# An antibody Fv against the Variovorax DUF2188 domain-containing protein

Target sequence: MDELVEFPHGGWSFLCSAEQLPSGEFQAVVRYRAPPGDDIRTLKIDPHAGGSRAEALERAKAMAMEWAKKRSQ

Starting Fv, numbered sequentially along each chain: VH: QVQLQQWGAGLLKPSETLSLTCAVYGGSVSDEYWSWIRQPPGKGLEWIGEINLMLFKSYNPSLKSRVTMSVDTSKNQFSLKVSSVTAADTAVYFCARVNVLTPTMDVWGKGTTVTVSS VL: QSVLTQPPSASGTPGQRVSISCSGSSSNIGIKSVWWYQQLPGTAPKLLIFNKNKRPSGVPDRFSGSKSGTSASLAISGLRSEDEADYYCAAYDISTDTTVFGTGTKVTVL

All structures here were modelled, and all effects on binding were predicted from those models rather than measured.

## CDR-L3 and CDR-L2

The first round looked at VL p.Thr99Ser, which was predicted to enhance binding over the starting Fv. Neither threonine nor serine made a lasting contact with the target from this CDR-L3 position, so the contacts do not explain why losing a methyl group helped. The mutation was carried forward.

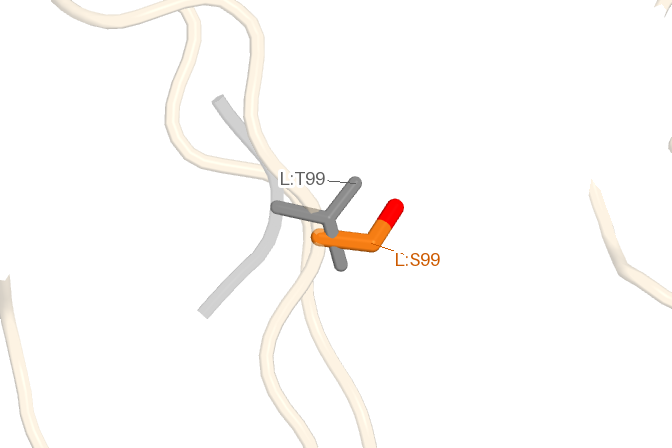
VL p.Thr99Ser, with the old side chain gray and the new one orange; target residues, blue in close-ups, are too distant to appear here. Throughout, dashed lines are the polar contacts of just the one model drawn; some don't hold up in repeat predictions, and the text doesn't count them.

When VL p.Asn51Gly and VL p.Ile94Leu were introduced together into the best design so far, predicted binding held steady. In CDR-L2, VL Asn51 had rested against target Pro36 and hydrogen-bonded to its backbone. Glycine only grazed that loop, although VL Lys54 now met the proline. In CDR-L3, the leucine lay against target Ile40, whereas isoleucine had contacted target Arg41. Gains and losses may have cancelled, and the pair was not kept.

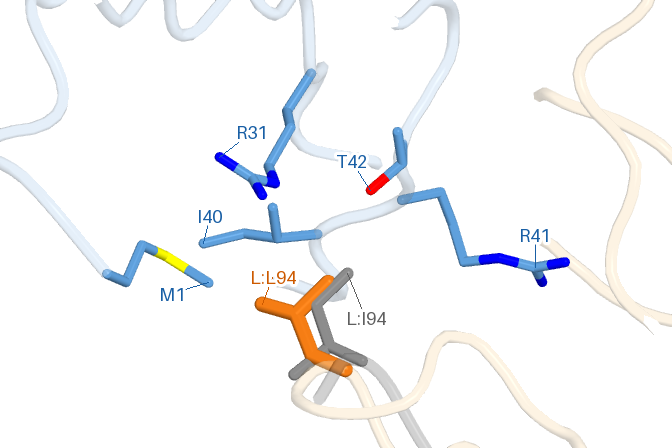
VL p.Ile94Leu beside target Met1, Arg31, Ile40, Arg41 and Thr42.

In the VL p.Asp97Asn mutant, computed binding was preserved. The amide kept the aspartate's hydrogen bond to target Thr42 and fitted closer against it, which suggests that this contact did not need a charge. Elsewhere, VH Leu53 reached target Trp67 and VH Phe56 reached target Lys44, without net benefit. The aspartate stayed.

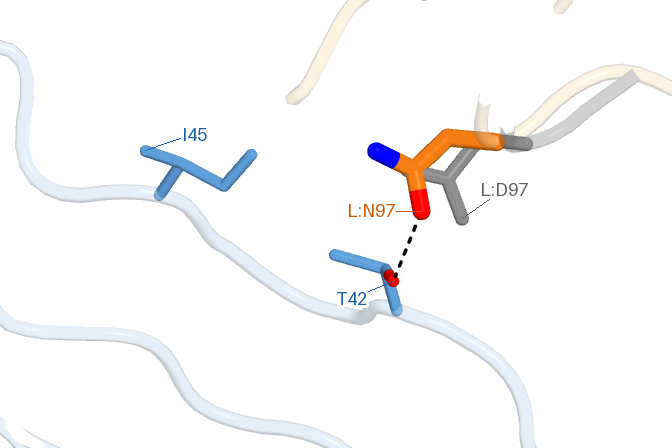
VL p.Asp97Asn with target Thr42 and Ile45.

## CDR-H2 and CDR-L1

As for VH p.Leu53Val, predicted binding got far worse. This CDR-H2 leucine had no consistent target contact in the best design so far, though it lay against target Trp67 in some other models. The valine variant could not be placed reliably on the target. Branching next to the backbone may have disturbed the loop, but the contacts give no clear explanation. Leucine was retained.

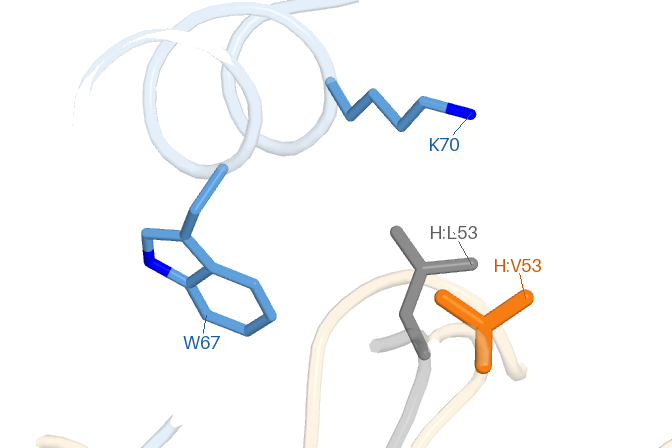
VH p.Leu53Val, overlaid on the earlier pose, near target Trp67 and Lys70.

The computed effect of VL p.Ser33Asp was strongly unfavorable for binding. In CDR-L1, the serine had hydrogen-bonded to target Asp39 through both its backbone and its hydroxyl. Aspartate would put one carboxylate beside another, and that repulsion probably explains why no convincing complex emerged. The mutation was dropped.

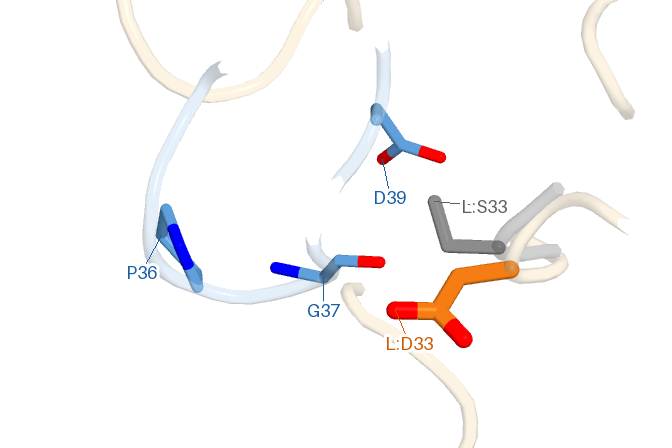
VL p.Ser33Asp, overlaid on the earlier pose, with target Pro36, Gly37 and Asp39.

## Along the target's strands

The next round looked at VL p.Tyr92Phe, and the prediction was reduced binding. Either ring lay against target Arg41 from CDR-L3, but with phenylalanine, VH Val100 lost touch with target Trp67. The hydroxyl therefore seemed to matter, perhaps by helping to seat the Fv against a polar surface. Tyrosine was kept.

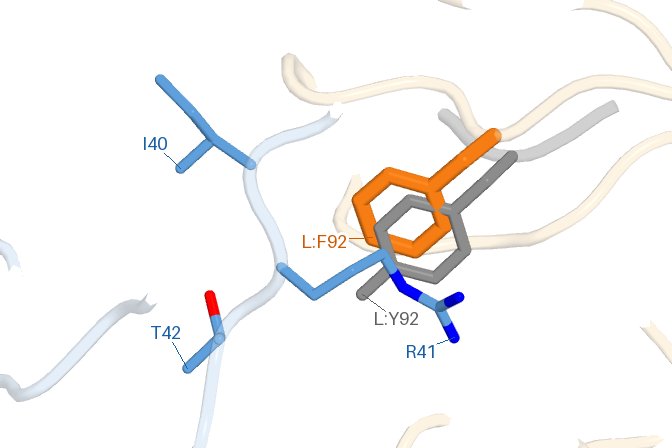
VL p.Tyr92Phe with target Ile40, Arg41 and Thr42.

When VH p.Val100Ile was introduced, modelled binding declined. Valine sat in CDR-H3 among target Trp12, Tyr32 and Trp67, with its backbone hydrogen-bonded to that tyrosine. Isoleucine made the same contacts, so they do not account for the decline. The aromatic cluster may simply have had little room for another carbon, and valine stayed.

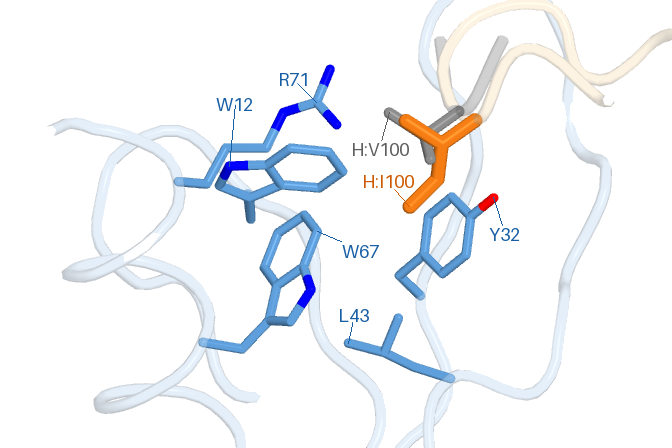
VH p.Val100Ile among target Trp12, Tyr32, Leu43, Trp67 and Arg71.

In the double mutant VH p.Asn52Trp and VH p.Pro103Thr, predicted binding was greatly diminished. VH Asn52 had hydrogen-bonded from CDR-H2 to the backbone of target Leu43. VH Pro103, in CDR-H3, had nestled against target Ala34, Asp39 and Arg41, bonding to the arginine through its backbone. The variant had no dependable pose and was discarded. The bulky indole, the loss of proline's rigidity, or both could have been responsible.

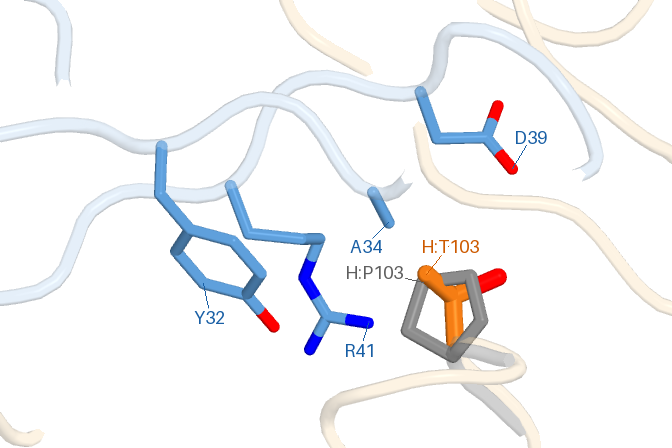
VH p.Pro103Thr, overlaid on the earlier pose, with target Tyr32, Ala34, Asp39 and Arg41.

With VH p.Leu101Tyr and VL p.Tyr92Lys together, computed binding got worse. The CDR-H3 leucine had only skimmed the surface, whereas tyrosine leaned on target Trp12 and hydrogen-bonded to target Arg71. The lysine, however, replaced a ring beside target Arg41 with a like charge. VH Tyr33 gained contact with that arginine, but VH Pro103 lost its hydrogen bond to it and its contact with target Asp39, and VL Asp97 lost its bond to target Thr42. Repulsion plausibly outweighed any gain, though the mutations were not tested apart. Neither was kept.

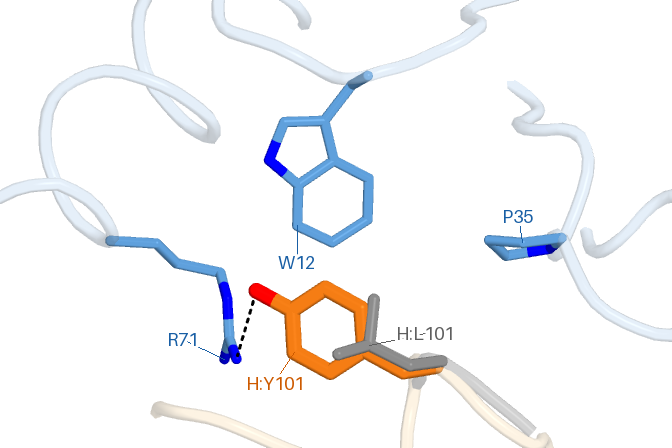
VH p.Leu101Tyr with target Trp12, Pro35 and Arg71.

## The target's Pro36 loop and its surroundings

The predicted effect of VL p.Asn51Ile was highly unfavorable for binding. Isoleucine's side chain could not reproduce asparagine's hydrogen bond to the backbone of target Pro36, and the Fv's placement became uncertain. Yet glycine had also lacked that bond and was tolerated in the earlier pair, so a bulky, branched group beside the loop is the likelier cause. Isoleucine was not adopted.

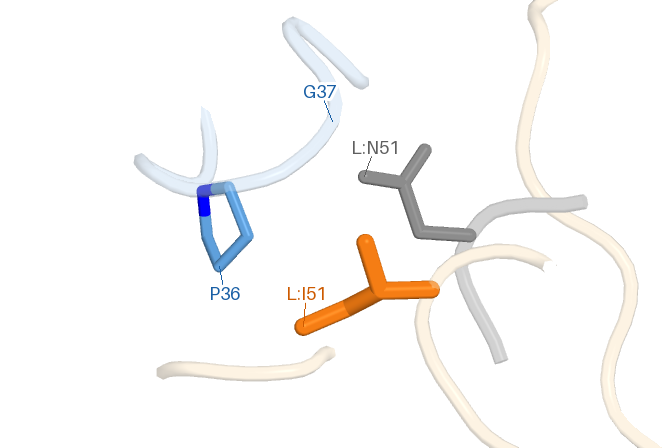
VL p.Asn51Ile beside target Pro36 and Gly37.

Another round looked at VH p.Glu50Asp with VL p.Ile94Tyr, and the prediction was sharply reduced binding. Both original residues had engaged target Arg41, the CDR-H2 glutamate by a salt bridge and the isoleucine by packing. Aspartate may have fallen short, or tyrosine may have crowded the site. With both changed and no trustworthy complex to inspect, the cause remained open, and the pair was dropped.

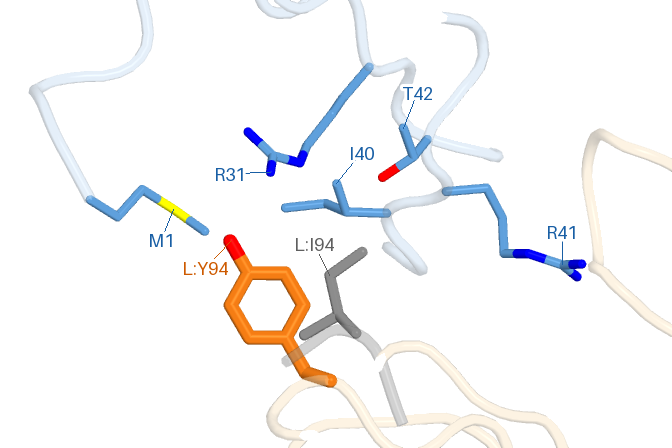
VL p.Ile94Tyr, overlaid on the earlier pose, with target Met1, Arg31, Ile40, Arg41 and Thr42.

When VL p.Lys32Asn was introduced, predicted binding improved. In the best design so far, this CDR-L1 lysine had only brushed target Asp39 and Ile40. Asparagine settled against the former and hydrogen-bonded to the backbone of the latter, so a short amide seemed to suit this strand better than a long, flexible cation. Across the interface, VH Tyr33, Leu53 and Met54 picked up target Arg41, Trp67 and Glu66, respectively, while VH Pro103 let go of target Arg41. The mutation was carried forward alongside VL Ser99.

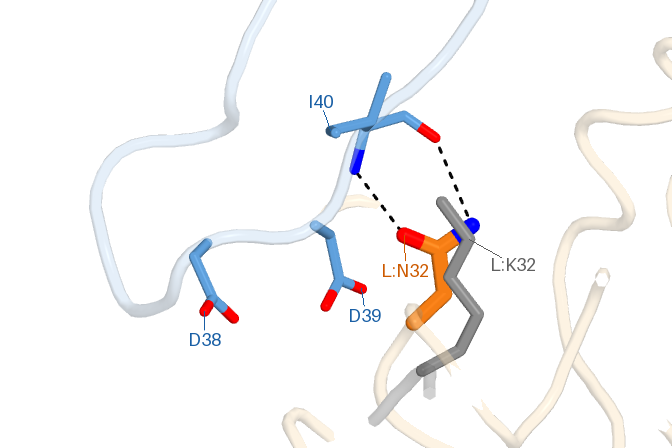
VL p.Lys32Asn with target Asp38, Asp39 and Ile40.

## The target's arginines

In the mutant combining VH p.Leu101Glu and VL p.Asn51Gly, computed binding was enhanced. The leucine had by now been resting on target Trp12, and glutamate instead formed a salt bridge with Arg71 on the target's helix. Glycine again gave up the hydrogen bond to target Pro36, while VL Phe50 in the framework came against that proline. VH Pro103 recovered its hold on target Arg41, VH Tyr33 lost contact with it, and VL Asp97 lost a salt bridge to target Arg31.

The new charge pair is an attractive explanation, since the earlier pair containing glycine had been neutral, but neither mutation was tested alone. Both joined the best design so far.

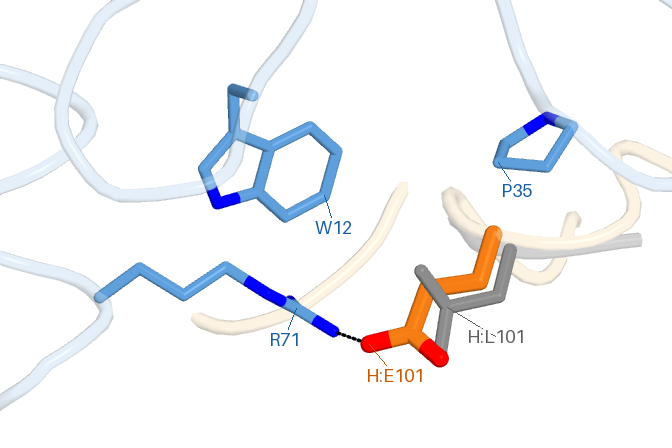
VH p.Leu101Glu with target Trp12, Pro35 and Arg71.

When it came to VL p.Asp97Glu, predicted binding stayed where it was. The longer acid kept aspartate's hydrogen bond and packing with target Thr42 and added a salt bridge to target Arg31. Meanwhile, the backbone of VH Pro103 lost its bond to target Arg41, possibly offsetting the gain. Aspartate remained.

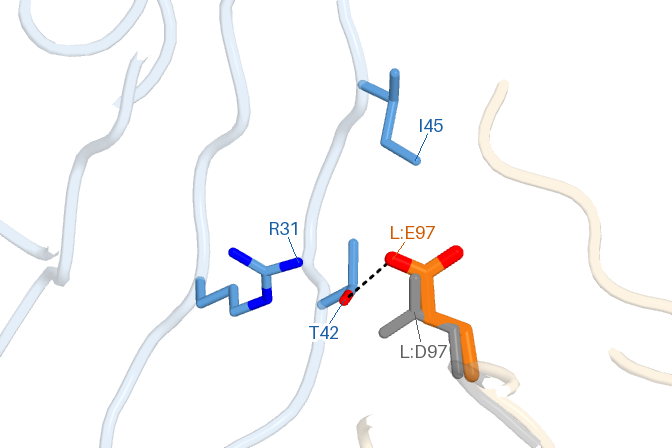
VL p.Asp97Glu with target Arg31, Thr42 and Ile45.

The modelled effect of VH p.Glu50Asn was neutral for binding. Glutamate's salt bridge to target Arg41 gave way to a glancing contact, and VH Tyr33 closed in on the arginine. The bridge thus appeared dispensable in this background, which cautions against blaming its loss alone for the earlier result with aspartate here. Glutamate was retained.

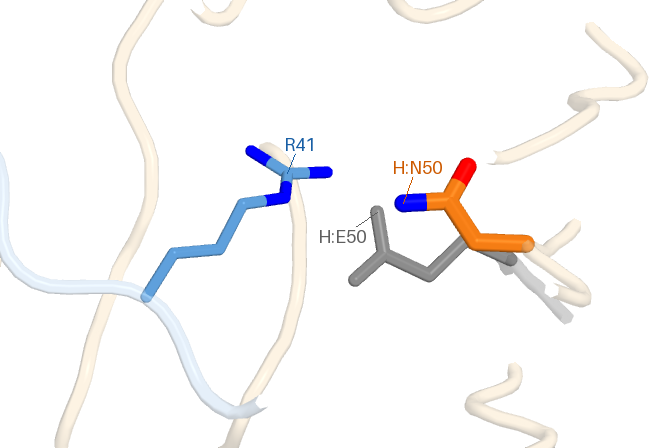
VH p.Glu50Asn beside target Arg41.

## CDR-L1

The next round looked at VL p.Asn32Tyr, for which the prediction was much weaker binding. Asparagine's contact with target Asp39 and its bond to the backbone of target Ile40 disappeared. The Fv took a different pose, with the tyrosine against target Ala49, perhaps because the ring did not fit where the amide had. Asparagine stayed.

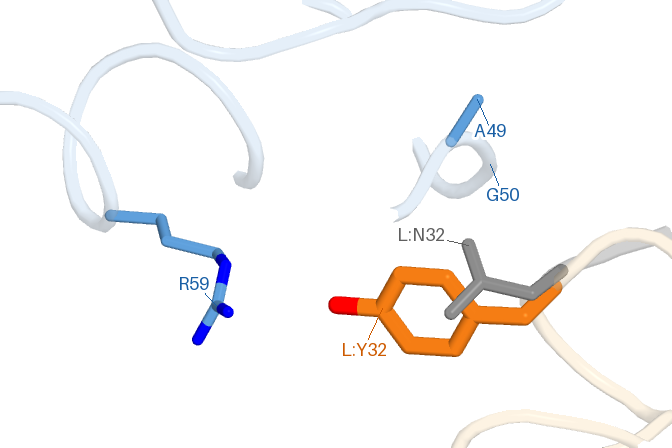
VL p.Asn32Tyr, with the old binder overlaid on the new pose, near target Ala49, Gly50 and Arg59.

## The whole interface

The overall best design carried VH p.Leu101Glu with VL p.Lys32Asn, p.Asn51Gly and p.Thr99Ser. It was predicted to bind far better than the starting Fv, and its interface was modelled with confidence.

Its sequence: VH: QVQLQQWGAGLLKPSETLSLTCAVYGGSVSDEYWSWIRQPPGKGLEWIGEINLMLFKSYNPSLKSRVTMSVDTSKNQFSLKVSSVTAADTAVYFCARVNVETPTMDVWGKGTTVTVSS VL: QSVLTQPPSASGTPGQRVSISCSGSSSNIGINSVWWYQQLPGTAPKLLIFGKNKRPSGVPDRFSGSKSGTSASLAISGLRSEDEADYYCAAYDISTDTSVFGTGTKVTVL

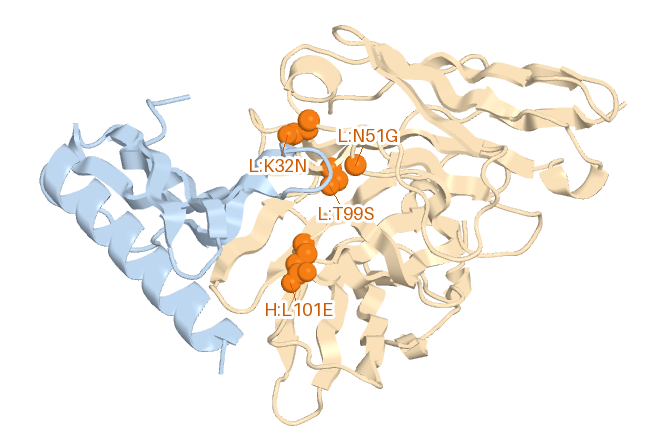
The whole final complex, with the target pale blue, the Fv pale orange and the side chains that differ from the start as orange spheres.

The predictions favored a binder that hydrogen-bonded along the target strand from Asp39 to Leu43, using small, neutral polar residues at VL 32, VL 33 and VH 52, and tyrosines at VH 33 and VL 92. They favored valine at VH 100 against the target's aromatic cluster. VH Met54, Phe56 and Pro103 and VL Ile94 supplied further packing, though none was varied alone. An acid at VH 101 facing target Arg71 was favored in combination with glycine at VL 51 beside target Pro36. VL 97 accepted either acid or asparagine, and VH 50 tolerated asparagine.

The predictions went against like charges near target Asp39 and, less certainly, target Arg41. They also disfavored a ring at VL 32, isoleucine at VL 51 or VH 100, valine at VH 53, and removal of the hydroxyl from VL Tyr92.